User: How can a binder grip a helical surface where leucines and aromatic rings lie among lysines and acidic side chains? The target is a HEPN domain protein from the Patescibacteria group, and the binder is a nanobody.

Target sequence: MTEKETRGAVKYWEITAKRDYDTMLGLFKIKRYPESLFFGHIVLEKTLKGLVVQETGEQAPFTHDLIRLAKLTKISLNKNELDLLKTISAFNIRARYPEQKLKLYKICTEKYTKDKLEKITKLYKSLCQNQKQ

Starting nanobody: QVQLQESGGGLVQPGGSLRLSCAASGFTFSSVDMRWYRQAPGEEREFVAFIVALLGVTNYADSVKGRFTISRDNGKNTLYLQMNSLKPEDTAVYFCVAELPDGTYSWGQGTQVTVSS

Co-folded model of the target and the binder:
């Protein structure tokens, strides 16, 4: 991609991640805990895709694999951050059968969800510090 | 019109403390995530801390963790930075920053902090 196309693609991922971050917080406020965590997955996915485009100058891969995307950014993540990405991967309800979704709904209490959202938010904003202006 | 005005900077000895304030207007302060940045002479702006409006989550640069505390008072539309155990390397202009809903940052004018014997 050209430099202009690269900046446009990065901006797309950044803007849409910010919108989904606001949606994530809104869903928590109305007690839609599994849905809030699903948007937490989307926020991290889009943020990582923007950083992949920034690093490679190429379109982000068509994937939901947060670990693969993180590796392509070449940003160093610590053990806790990598463990968080593995946990958040479970919140991608787009690929889950009804019984798996029901199990997720049972564990997503307010306390559990808030704890995960705090960690997602810290990682999201930390990754945003790697975005070139 | 968004306005951010920092205050509370000054000259302090190593090991001392300062509390910075940032008065905010022109936006719904209670719903906006806020940050502190700093800039030493000849250096680029450096992240110091953030505080999330809804969740109250805070985070800090490693260089200030344990010494600085970010907080907010939504009733006074004011952001704070409590700086303890100050070191000469903390000498910088400190900026209040608002993360606006459109994803852009709005910056204050800055307040000078000087840590010197």
């Amino acid at each position: 991609m050209t430099e202009k196309e690269t900046r446009g693609a990065v901006k797309y991922w950044e803007i849409t991640a910010k919108r989904d971050y606001d949606t994530m917080l809104g869903l928590f406020k109305i007690k839609r805990y599994p849905e809030s965590l699903f948007f937490g997955h989307i926020v991290l996915e889009k943020t990582l895709k923007g950083l992949v485009v920034q690093e490679t100058g190429e379109q982000a891969p068509f994937t939901h694999d947060l670990i693969r995307l993180a590796k392509l950014t070449k940003i160093s993540l610590n053990k806790n951050e990598l463990d968080l990405l593995k946990t958040i991967s479970a919140f991608n309800i787009r690929a889950r059968y009804p019984e798996q979704k029901l199990k997720l709904y049972k564990i997503c209490t307010e306390k559990y969800t808030k704890d995960k959202l705090e960690k997602i938010t810290k990682l999201y904003k930390s990754l945003c510090q790697n975005q070139k202006q | 019109q968004v306005q951010l005005q920092e205050s509370g900077g000054g000259l302090v000895q190593p090991g001392g403390s300062l509390r910075l304030s940032c008065a905010a207007s022109g936006f719904t302060f209670s719903s906006v995530d806020m940050r502190w940045y700093r800039q030493a002479p000849g250096e680029e702006r450096e992240f110091v801390a953030f505080i999330v409006a809804l969740l109250g989550v805070t985070n800090y640069a490693d260089s200030v963790k344990g010494r600085f505390t970010i907080s907010r008072d939504n009733g006074k539309n004011t952001l704070y930075l409590q700086m303890n155990s100050l070191k000469p390397e903390d000498t910088a202009v400190y900026f209040c920053v608002a993360e606006l809903p459109d994803g852009t940052y709005s910056w204050g004018q800055g307040t000078q902090v000087t840590v010197s014997s």

Expert: It has to cover nonpolar surface while accommodating the neighboring charges, which are costly to bury without partners. The complexes discussed here are computer models, so every structure and outcome is predicted rather than measured. Numbering is sequential along each chain and follows no antibody scheme.

User: The nanobody's Arg35, in CDR1, sits near another positive charge, target Lys125. What does R35Y do?

Expert: Predicted affinity is about unchanged, so the starting design remains the baseline, the best so far. Tyr35 hydrogen bonds to Lys125, and binder Glu99 gains a salt bridge to target Lys18. Some packing against target Lys125 and Glu118 disappears, which may offset those gains.

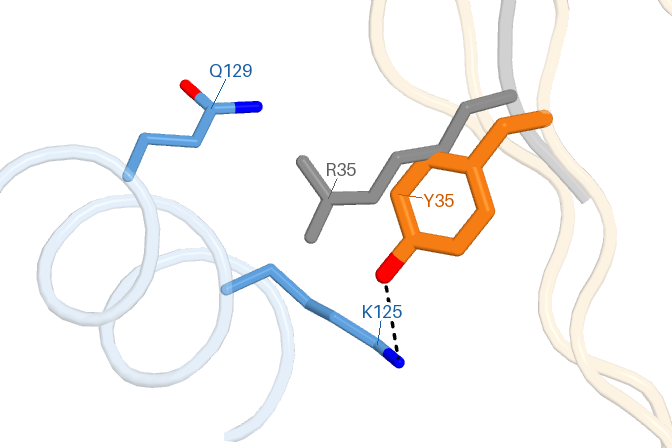
R35Y is shown with the old side chain in gray, the new one in orange, and target Lys125 and Gln129 in blue. Throughout, dashed lines are the polar contacts of just the one model drawn; the description keeps to bonds found in a majority of the models.

User: In CDR3, Leu100 only grazes target Lys18. What about L100D?

Expert: This design ranks lower and is set aside. Asp100 also hardly reaches Lys18 and forms no salt bridge. Packing shifts elsewhere, but the contacts do not clearly explain the decline.

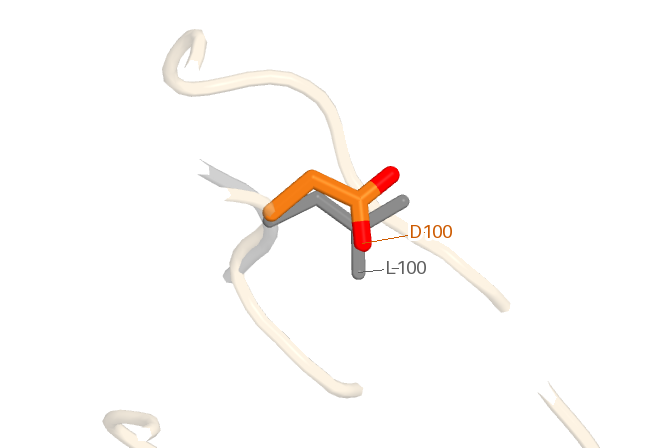
L100D is shown with no target residue close enough to draw.

User: Phe50 in CDR2 rests against target Lys122 and Lys125. How does F50W fare?

Expert: It is expected to help, and it enters the baseline. Trp50 keeps both lysine contacts and reaches target Thr121. Its broader ring plausibly covers more of the lysines' hydrocarbon stems, outweighing packing lost at binder Asp33, Phe47 and Val52.

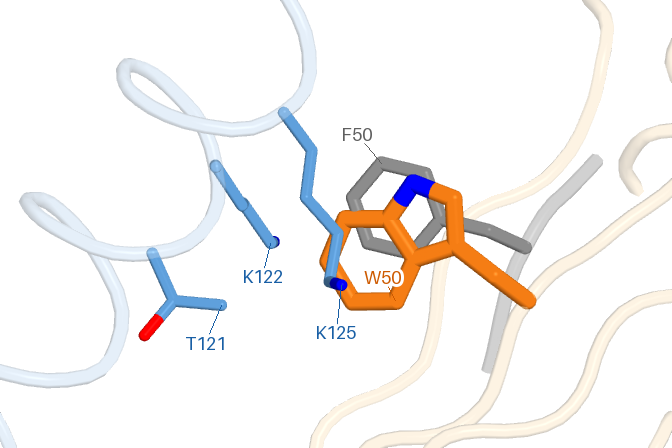
F50W is shown beside target Thr121, Lys122 and Lys125.

User: Glu99 in CDR3 forms a salt bridge with target Lys125. What happens with E99I?

Expert: Predicted affinity decreases sharply, and Glu99 stays. No reliable binding arrangement emerges, so new contacts cannot be described. Isoleucine cannot pair with a charge, which suggests that the salt bridge matters.

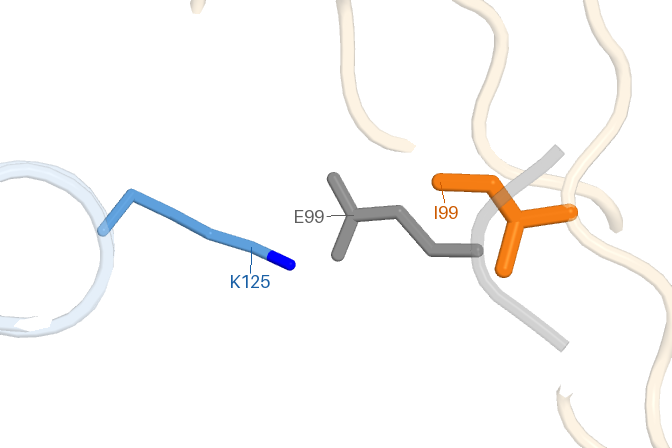
E99I is shown with target Lys125.

User: Leu54 in CDR2 now touches target Leu25 and Lys29. What does L54I change?

Expert: The design ranks higher and becomes the baseline. Ile54 touches the same two residues, so the contacts alone do not explain the gain. Branching closer to the backbone may fit this surface better.

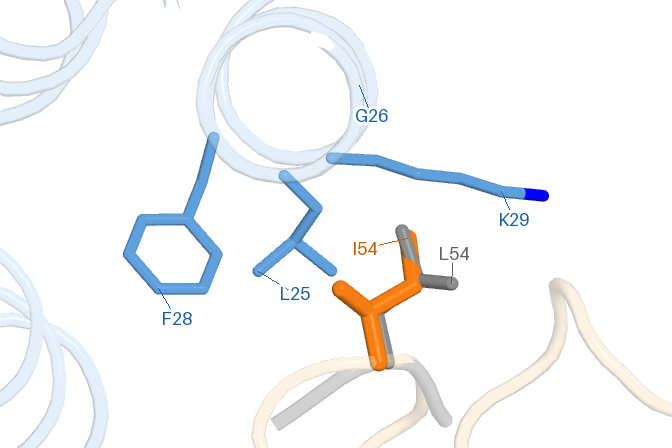
L54I appears beside target Leu25, Gly26, Phe28 and Lys29.

User: And I54S, replacing that isoleucine against Leu25 and Lys29?

Expert: That substitution is expected to hurt, so Ile54 is kept. Ser54 makes only glancing contact with target Leu25. It is probably too small and polar to cover this patch.

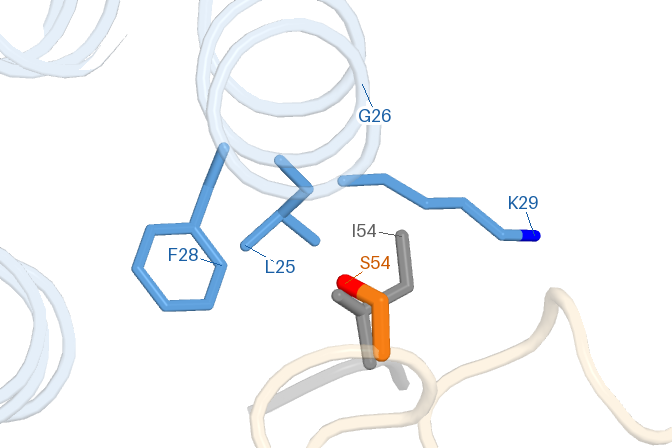
I54S appears beside target Leu25, Gly26, Phe28 and Lys29.

User: Ser31 in CDR1 has no consistent contact with the target. How does S31T compare?

Expert: It is predicted to be neutral, and the baseline keeps serine. Thr31 finds no lasting partner either, so its extra methyl group presumably has little to act on.

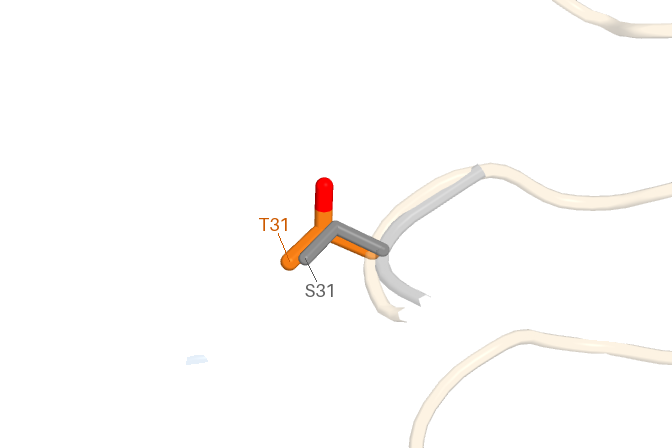
S31T is shown with no target residue near enough to include.

User: Leu55 in CDR2 lies against target Leu25, Phe28 and Leu117. What follows from L55S?

Expert: The design ranks far lower and is dropped. The modeled nanobody has no dependable placement on the target. Those three target residues form a hydrophobic cluster, and serine likely removes an anchor that fills it.

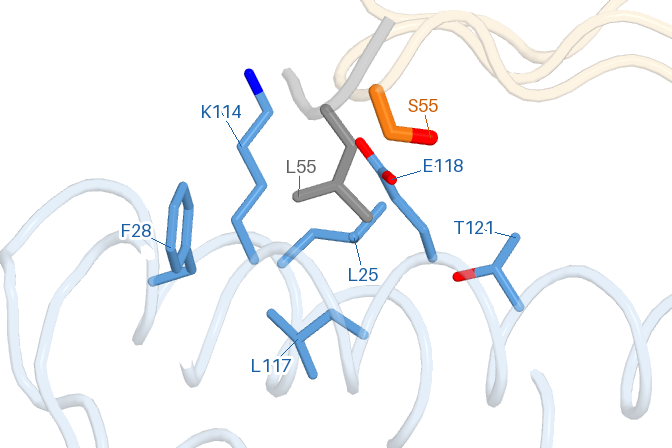
L55S is shown among target Leu25, Phe28, Lys114, Leu117, Glu118 and Thr121.

User: Asp33 in CDR1 touches and hydrogen bonds to target Tyr21, and forms a salt bridge with Lys125. What about D33Y?

Expert: It is predicted to be strongly deleterious, so Asp33 remains. The complex is too uncertain to assign contacts. Tyrosine removes the negative charge and adds bulk, and either change could disrupt this compact polar network.

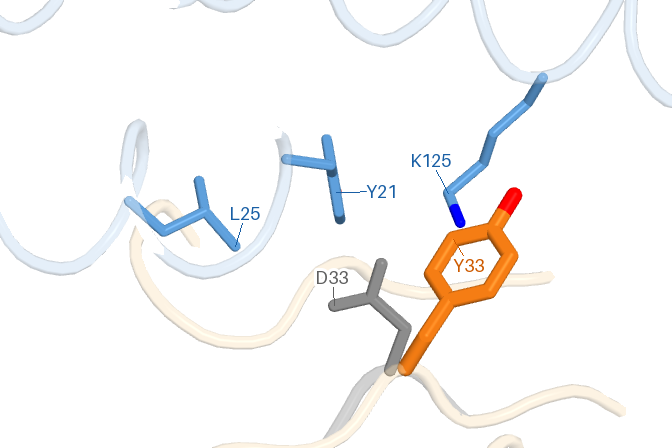
D33Y is overlaid on the earlier design's pose, with target Tyr21, Leu25 and Lys125.

User: Val52 in CDR2 currently contacts target Thr121. What does V52Y do?

Expert: Predicted affinity decreases steeply, and valine is retained. No trustworthy bound structure results. One possibility is that the space between the loop and the target helices cannot hold an aromatic ring.

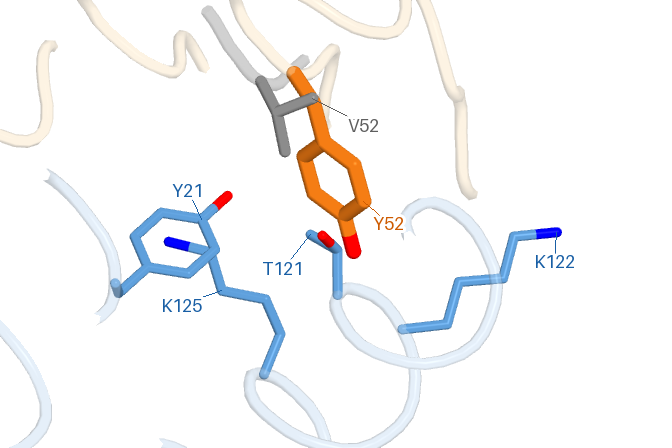
V52Y is shown with target Tyr21, Thr121, Lys122 and Lys125.

User: Val57, also in CDR2, leans on target Glu118 and Lys122. How does V57T fare?

Expert: Predicted affinity increases, and Thr57 joins Trp50 and Ile54 in the baseline. It loses the Lys122 contact but stays against Glu118 and hydrogen bonds to it. Threonine is about the size of valine, so the likely benefit is a hydroxyl partner for the carboxylate without extra bulk.

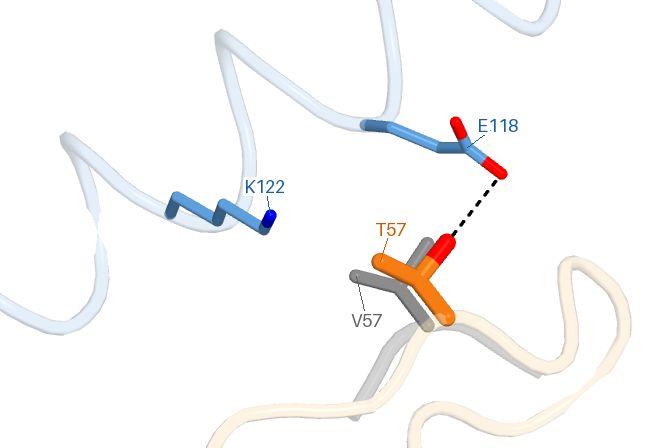
V57T appears next to target Glu118 and Lys122.

User: In this baseline, binder Trp50 lies along target Lys122 and Lys125. What if W50F restores phenylalanine?

Expert: The reversal ranks lower, so tryptophan stays. Phe50 retains only Lys125. Binder Leu55 gains contact with target Glu118, while Val52 loses target Leu25 and Ile54 loses target Lys29. Both directions of this swap favor the larger ring, perhaps because it covers more of the helix.

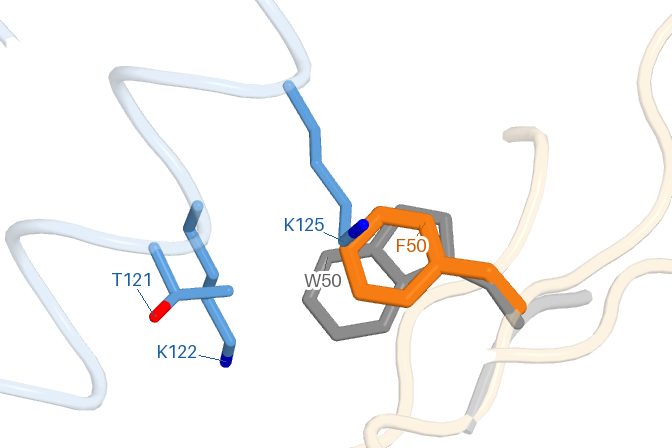
W50F is shown beside target Thr121, Lys122 and Lys125.

User: Binder Ile54 still meets target Leu25 and Lys29 in the baseline. What does I54L do here?

Expert: It is expected to hurt and is not carried forward. Leu54 reaches the same residues, but neighboring Leu55 loses a backbone hydrogen bond to target Lys114. Isoleucine may help position the loop as well as supplying nonpolar surface.

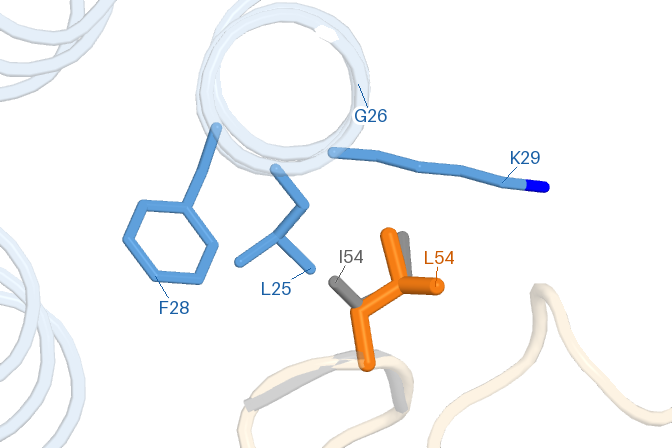
I54L appears beside target Leu25, Gly26, Phe28 and Lys29.

User: Binder Leu55 has that backbone bond plus its contacts with target Leu25, Phe28 and Leu117. What about L55N?

Expert: Predicted affinity decreases greatly, and the baseline holds. The model yields no convincing complex. Asparagine is nearer to leucine in size than serine is, so the two substitutions together suggest that this position needs hydrophobic character.

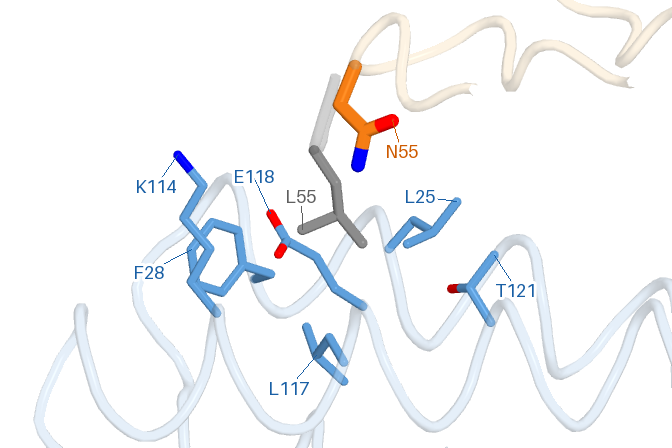
L55N is shown among target Leu25, Phe28, Lys114, Leu117, Glu118 and Thr121.

User: With Thr57 in place, binder Asp33 still links target Tyr21 and Lys125. How does D33Y fare in this setting?

Expert: It again ranks far lower, with no well-defined binding geometry, and Asp33 is kept. The repeat supports the inference that this spot calls for a short, acidic side chain.

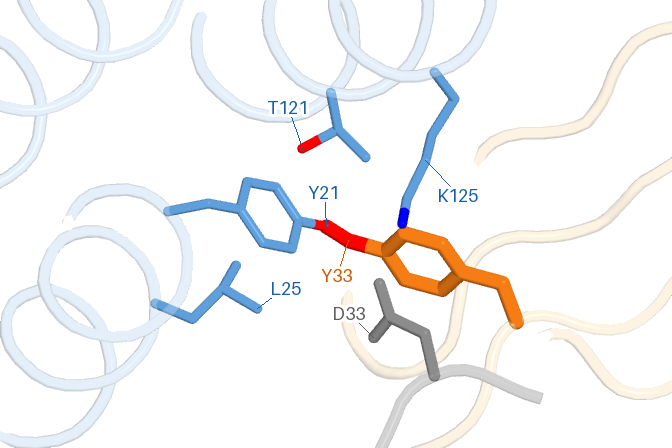
D33Y is shown with target Tyr21, Leu25, Thr121 and Lys125.

User: Which design is best overall?

Expert: The one carrying F50W, L54I and V57T, all in CDR2. It ranks far higher than the start, and its interface is predicted with confidence.

Final nanobody: QVQLQESGGGLVQPGGSLRLSCAASGFTFSSVDMRWYRQAPGEEREFVAWIVAILGTTNYADSVKGRFTISRDNGKNTLYLQMNSLKPEDTAVYFCVAELPDGTYSWGQGTQVTVSS

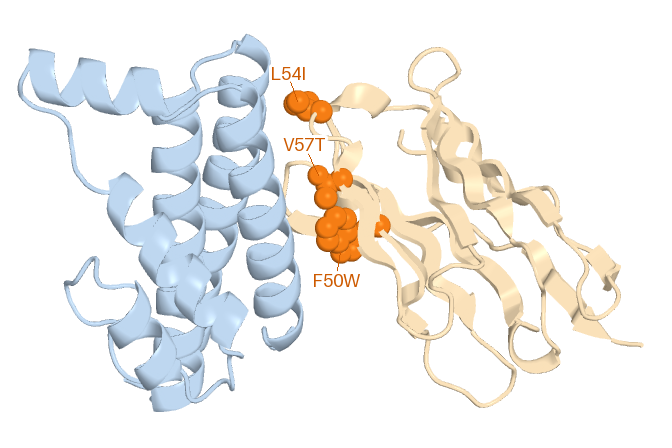
The whole final complex shows the target in pale blue and the binder in pale orange, with side chains that differ from the start as orange spheres.

User: What does this target want from a binder?

Expert: The predictions favor a hydrophobic anchor flanked by matched polar contacts. Binder Leu55 sits in the cluster of target Leu25, Phe28 and Leu117. Beside it, at position 54, isoleucine is preferred to leucine or serine against target Leu25 and Lys29. A broad tryptophan ring at binder position 50 suits target Lys122 and Lys125, and threonine at 57 offers target Glu118 a hydrogen bond.

They also favor keeping both binder acids that pair with target Lys125: Glu99, and Asp33, which additionally hydrogen bonds to target Tyr21. The changes to avoid are polar replacements for the nonpolar side chains at 54 and 55, a bulky ring in place of the compact Val52, and uncharged replacements for those two acids.